# Reshaping a minibinder against a Mucilaginibacter immunity protein

The target is immunity protein 10 of a Mucilaginibacter polymorphic toxin system: METPFYISFSLKTPTGYDVICEFAIGDNREIAYALFDSLHGEEQYKENDLLHINLIETVEALPVKISSKCCNLEELGCNTKIIVRELFRQKNLKNYEE

The starting design is a 94-residue minibinder: QILIESETDEEDDIDDEGNSLTVIQRMTILKVDDDDDDSLILIISDKFIRRRKGKPPKEMEFVMTIILPPNGNPPRVTVEVDDNGNVIITVTPQ

The binder's sheet lies across a target helix bearing T80, V84, F88 and the positively charged K81, R85 and R89. Its fifth strand pairs with the target strand around E22. All structures and binding effects described here are computed predictions, not laboratory measurements. Each step starts from the working design, the best so far.

## D to F at position 46

Binder D46, in strand 3, only grazes target T80 and K81. Would F be a gain or a loss for binding?

A large predicted gain, and F46 is kept. The ring rests against target T80, K81 and V84, probably covering nonpolar surface that a short, charged side chain suits poorly.

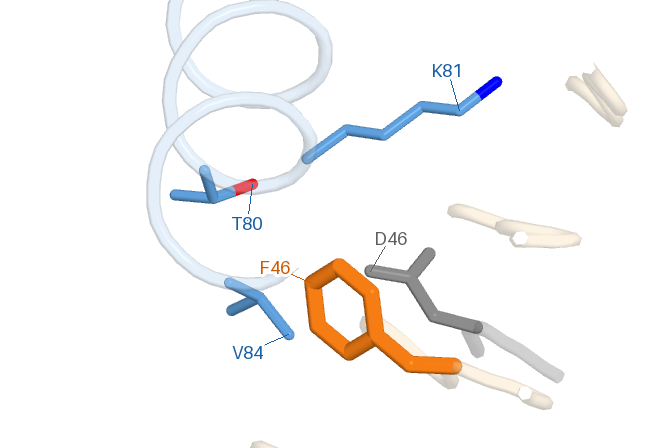
D (gray) to F (orange) at position 46, with target T80, K81 and V84 in blue. Each close-up shows one of several predicted models, with close polar atoms joined by dashes; the discussion ignores those that don't recur across predictions.

## E to R at position 7, I to L at position 66

Binder E7 has no stable partner, while I66 in strand 4 touches target I20 and C21. What do these replacements do to the strength of the complex?

They are predicted to strengthen it, and both are kept. R7 brushes target E74, L66 retains only C21, and binder E11 and D13 gain salt bridges to the helix. Reversing a charge near E74 may help, but neither replacement is tested alone.

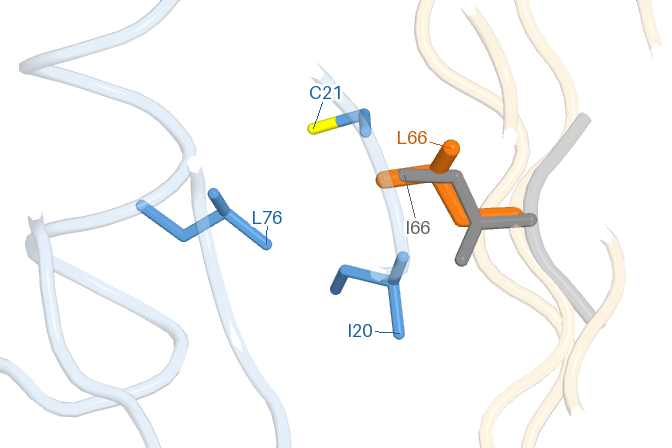
I to L at position 66, with target I20, C21 and L76.

## L to P at position 66

Binder L66 rests on target C21. True or false: proline here strengthens binding.

False; predicted binding is far weaker, so L66 stays. No reliable placement emerges, probably because proline, lacking a backbone NH, disrupts the strand.

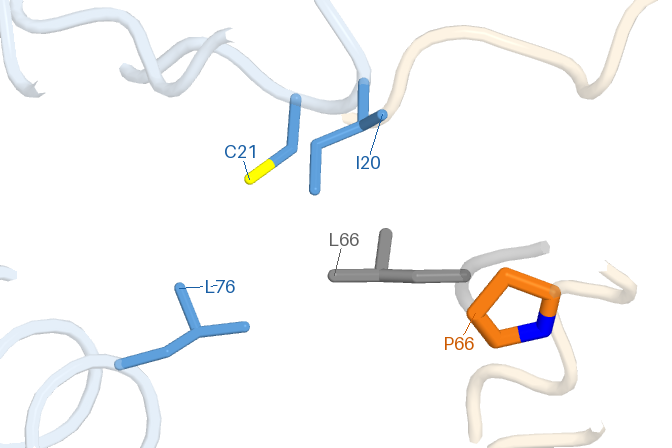
L to P at position 66, overlaid on the earlier pose, with target I20, C21 and L76.

## M to Y at position 60

Binder M60, in strand 4, lies against target F88. Would Y be a gain or a loss?

Neither one, by prediction, so M60 stays. Tyrosine also meets F88, suggesting that either side chain supplies enough nonpolar surface.

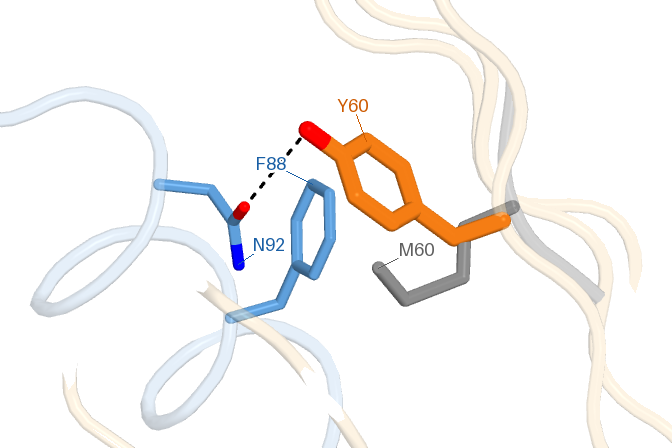
M to Y at position 60, with target F88 and N92.

## D to Y at position 13, M to Q at position 60

Binder D13 forms a salt bridge with target R89, and M60 touches target F88. What do these replacements do to the complex?

They weaken it greatly in the prediction and are dropped. Y13 meets target R85, Q60 has no lasting contact, and the binder shifts, parting its F62 from target V84. Lost charge pairing, lost nonpolar contact or both could be responsible.

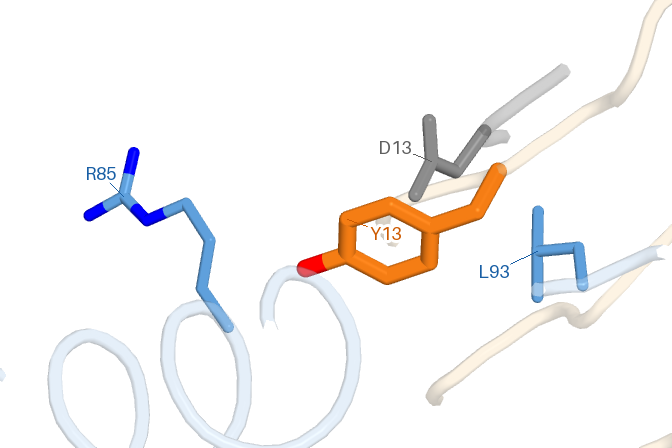
D to Y at position 13, with the old binder overlaid on the new pose beside target R85 and L93.

## D to N at position 9

Binder D9, in strand 1, forms a salt bridge with target K81. True or false: N strengthens binding.

False; predicted binding is essentially unchanged, and D9 stays. Neutral N9 only skims K81. Binder E11 also pairs with that lysine, which may cushion the loss.

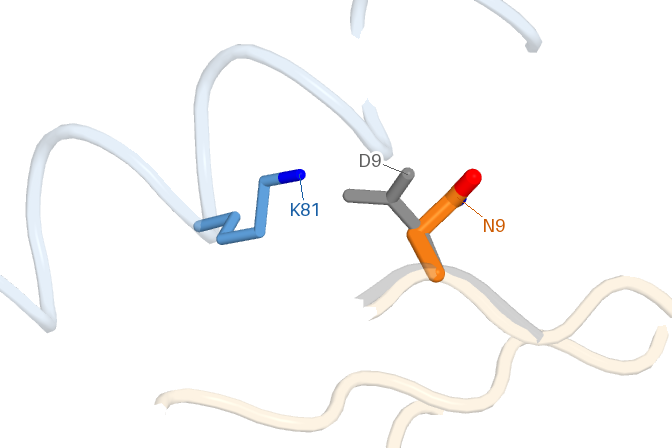
D to N at position 9, with target K81.

## G to E at position 85

Binder G85, in strand 6, grazes target F88, K91 and N95. Would E be a gain or a loss?

Neither is predicted, so G85 stays. E85 leans on target F88, and binder R52 gains hydrogen bonds to target N92. The contacts do not explain why no benefit follows.

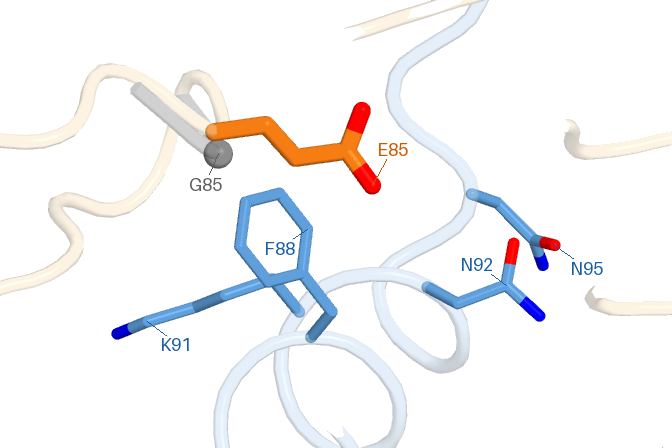
G to E at position 85, with target F88, K91, N92 and N95.

## D to T at position 13, V to K at position 23

Binder D13 pairs with target R89, and V23 in strand 2 lies against target R85. What do these replacements do to binding strength?

Predicted strength falls sharply, and both are dropped. The variant finds no dependable position. Removing an acid and adding a lysine beside a positive helix plausibly causes repulsion, though their shares are unknown.

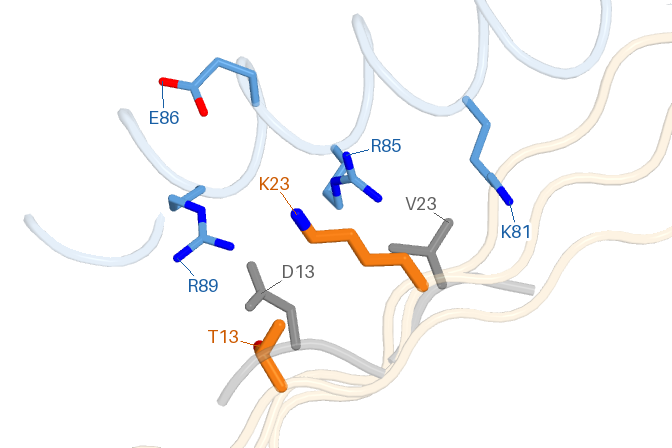
D to T at position 13 and V to K at position 23, overlaid on the earlier pose, with target K81, R85, E86 and R89.

## L to W at position 42, L to S at position 66

Binder L42, in strand 3, brushes target L73 and L76, while L66 touches target C21. True or false: this pair strengthens binding.

False; predicted binding gets much weaker, and both leucines stay. The binder's placement is too uncertain to read contacts. Tryptophan may crowd its neighbours, or small, polar serine may leave a gap.

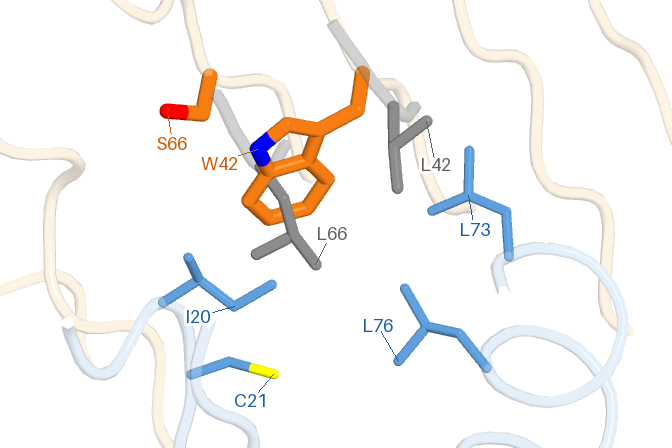
L to W at position 42 and L to S at position 66, overlaid on the earlier pose, with target I20, C21, L73 and L76.

## D to T at position 12, F to V at position 48

Binder D12 now has no consistent contact, while F48 in strand 3 touches target V84 and F88. Would this pair be a gain or a loss?

A predicted gain, and both join the working design. T12 remains unengaged and V48 keeps only F88, but binder F62, V81 and V87 now reach F88 too. A smaller residue may let neighbours close in, and both threonine and valine favor strands. Neither can be credited alone.

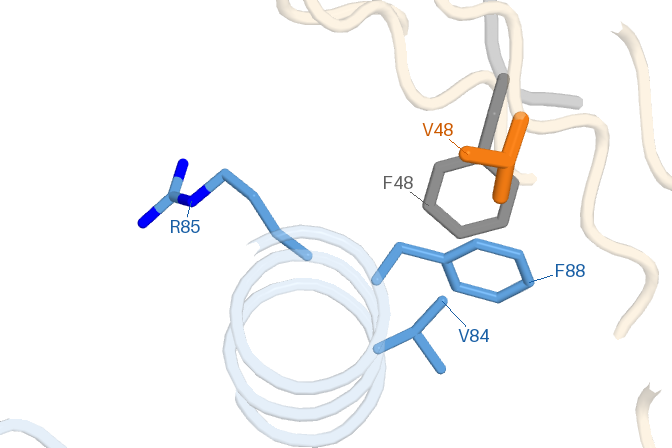
F to V at position 48, with target V84, R85 and F88.

## M to V at position 64, G to F at position 85

Binder M64, in strand 4, contacts target C21 and F23, while G85 skims target F88. What do these replacements do to the complex's strength?

Nothing notable is predicted, and neither is kept. V64 hardly reaches C21, whereas F85 lies on target F88 and N92. A loss and a gain may cancel.

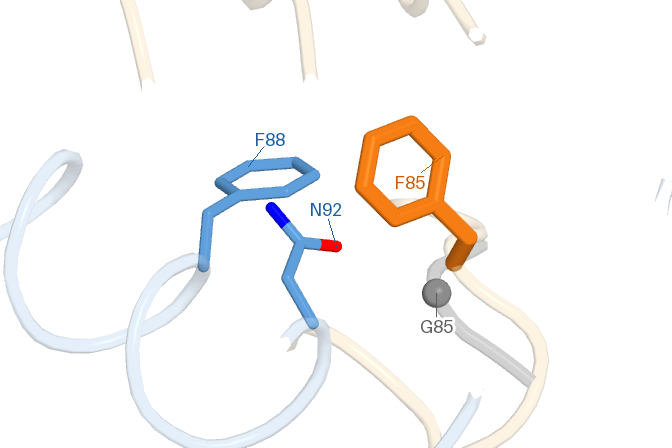
G to F at position 85, with target F88 and N92.

## F to I at position 46

Binder F46 now covers target T80 and V84. True or false: I strengthens binding.

False; predicted binding is far weaker, so F46 stays. I46 reaches only V84, and binder Q25 loses its hydrogen bond to T80. With both D and I faring much worse than F, the position seems to need the ring's breadth as well as its nonpolar character.

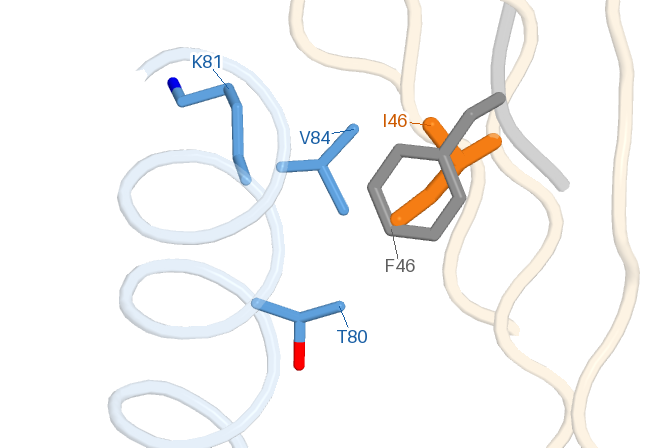
F to I at position 46, with target T80, K81 and V84.

## D to W at position 82

Binder D82, in strand 5, lightly touches target K91. Would W be a gain or a loss?

Neither, as modelled, and D82 stays. W82 also just grazes K91, so its bulk probably lies outside the interface.

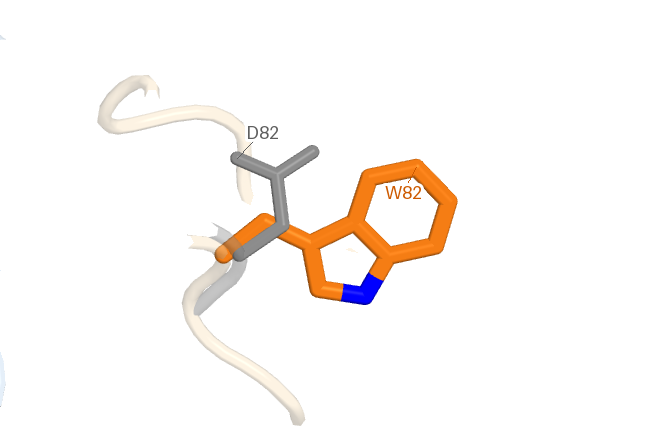
D to W at position 82, with no target residue near enough to draw.

## Q to H at position 25, M to Y at position 27

In strand 2, binder Q25 hydrogen-bonds to target T80 and the G77 backbone, and M27 touches G77. What do these replacements do to binding strength?

Little, by prediction, and neither is kept. H25 retains the G77 bond and meets target K81 but loses the T80 bond. Y27 adds a hydrogen bond to the target's L73 backbone, perhaps making an even trade.

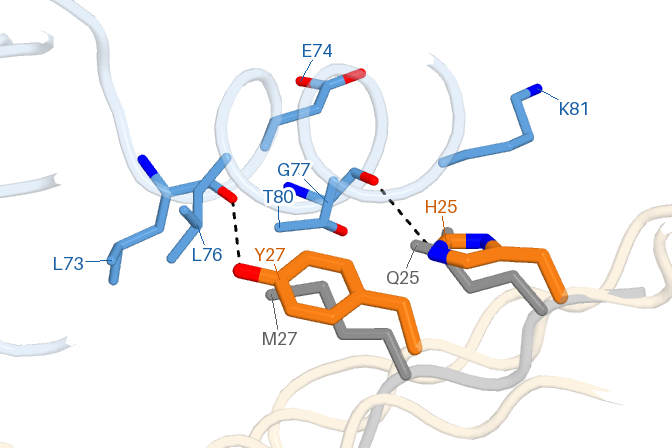
Q to H at position 25 and M to Y at position 27, with target L73, G77, T80 and K81.

## N to D at position 73

Binder N73, in a loop, makes a backbone hydrogen bond to target D18. True or false: D strengthens binding.

False; predicted binding hardly changes, and N73 stays. The bond survives although two negative charges now sit close together. Water around the loop may soften their repulsion.

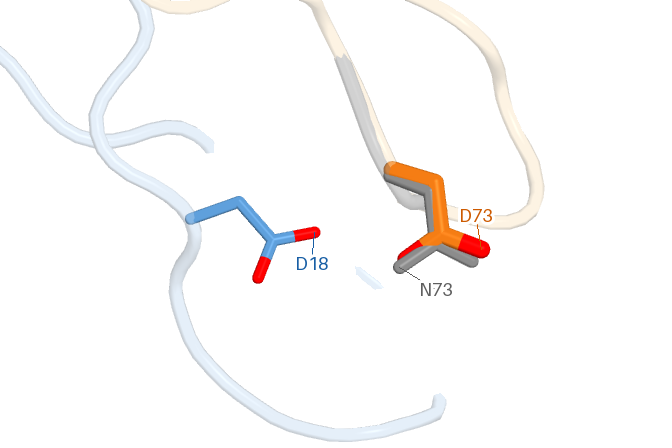
N to D at position 73, with target D18.

## G to Q at position 72, N to Q at position 84

In the binder's loops, G72 skims target T13 and D18, and N84 has no regular partner. Would two glutamines be a gain or a loss?

Neither is predicted, and they are dropped. Q72 only brushes T13 and Q84 stays unengaged, so both are probably too peripheral to matter.

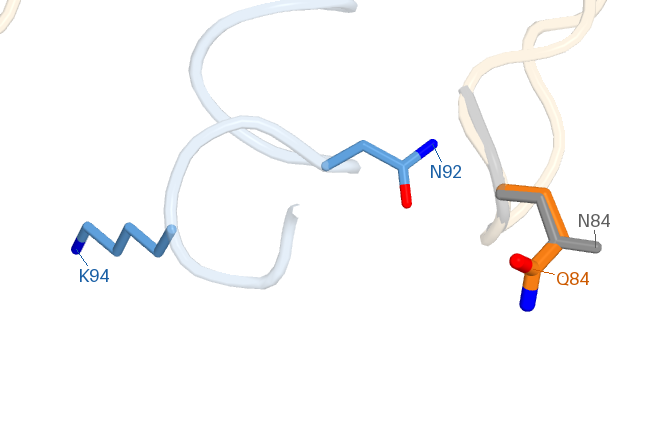
N to Q at position 84, with target N92 and K94.

## R to N at position 50, M to F at position 64

Binder R50, in strand 3, now lacks a stable contact, while M64 touches target C21 and F23. What do these replacements do to the complex?

Its predicted strength is about the same, and neither is kept. N50 hydrogen-bonds to target N92 and touches Y96, while F64 holds F23 but loses C21. These changes may offset each other.

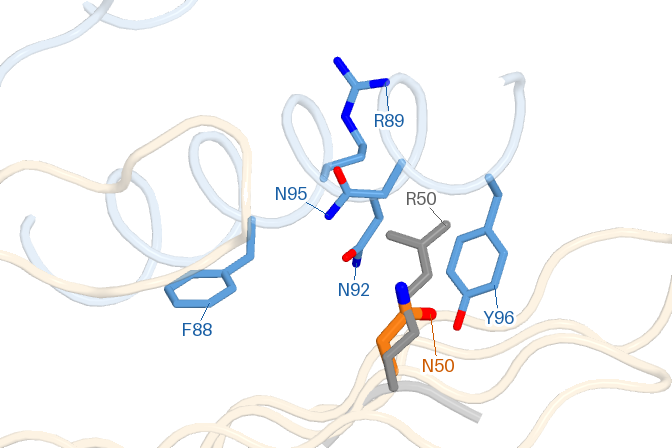
R to N at position 50, with target F88, R89, N92, N95 and Y96.

## What this target wants

The best design carries E to R at position 7, D to T at position 12, D to F at position 46, F to V at position 48 and I to L at position 66. It is predicted to bind far better than the start, through a confidently modelled interface: QILIESRTDEETDIDDEGNSLTVIQRMTILKVDDDDDDSLILIISFKVIRRRKGKPPKEMEFVMTLILPPNGNPPRVTVEVDDNGNVIITVTPQ

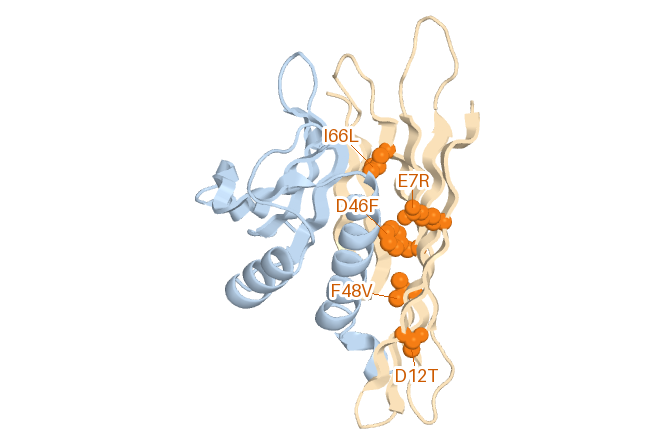
The final complex, with the target pale blue, the binder pale orange and the replaced side chains as orange spheres.

The predictions most clearly favor phenylalanine at binder position 46, over target T80 and V84. They also favor a nonpolar cluster around target F88, formed by binder L21, V48, M60, F62, V81 and V87, with tyrosine tolerated at 60. Binder M64 and L66 give target C21 nonpolar cover.

Around this core, the favored design sets binder acids D9, E11 and D13 against target K81 and R85, and binder R7 against target E74, though the charge at 9 appears dispensable. Binder V77 and V79 pair through their backbones with target I20, E22 and A24, an arrangement no step tests directly.

The predictions disfavor aspartate or isoleucine at binder position 46 and proline at 66. Paired replacements suggest, less certainly, avoiding polar residues at 60 and 66, tryptophan at 42, lysine at 23 and loss of the acid at 13. Extra bulk at the rim, at 72, 82, 84 or 85, brings no evident predicted benefit.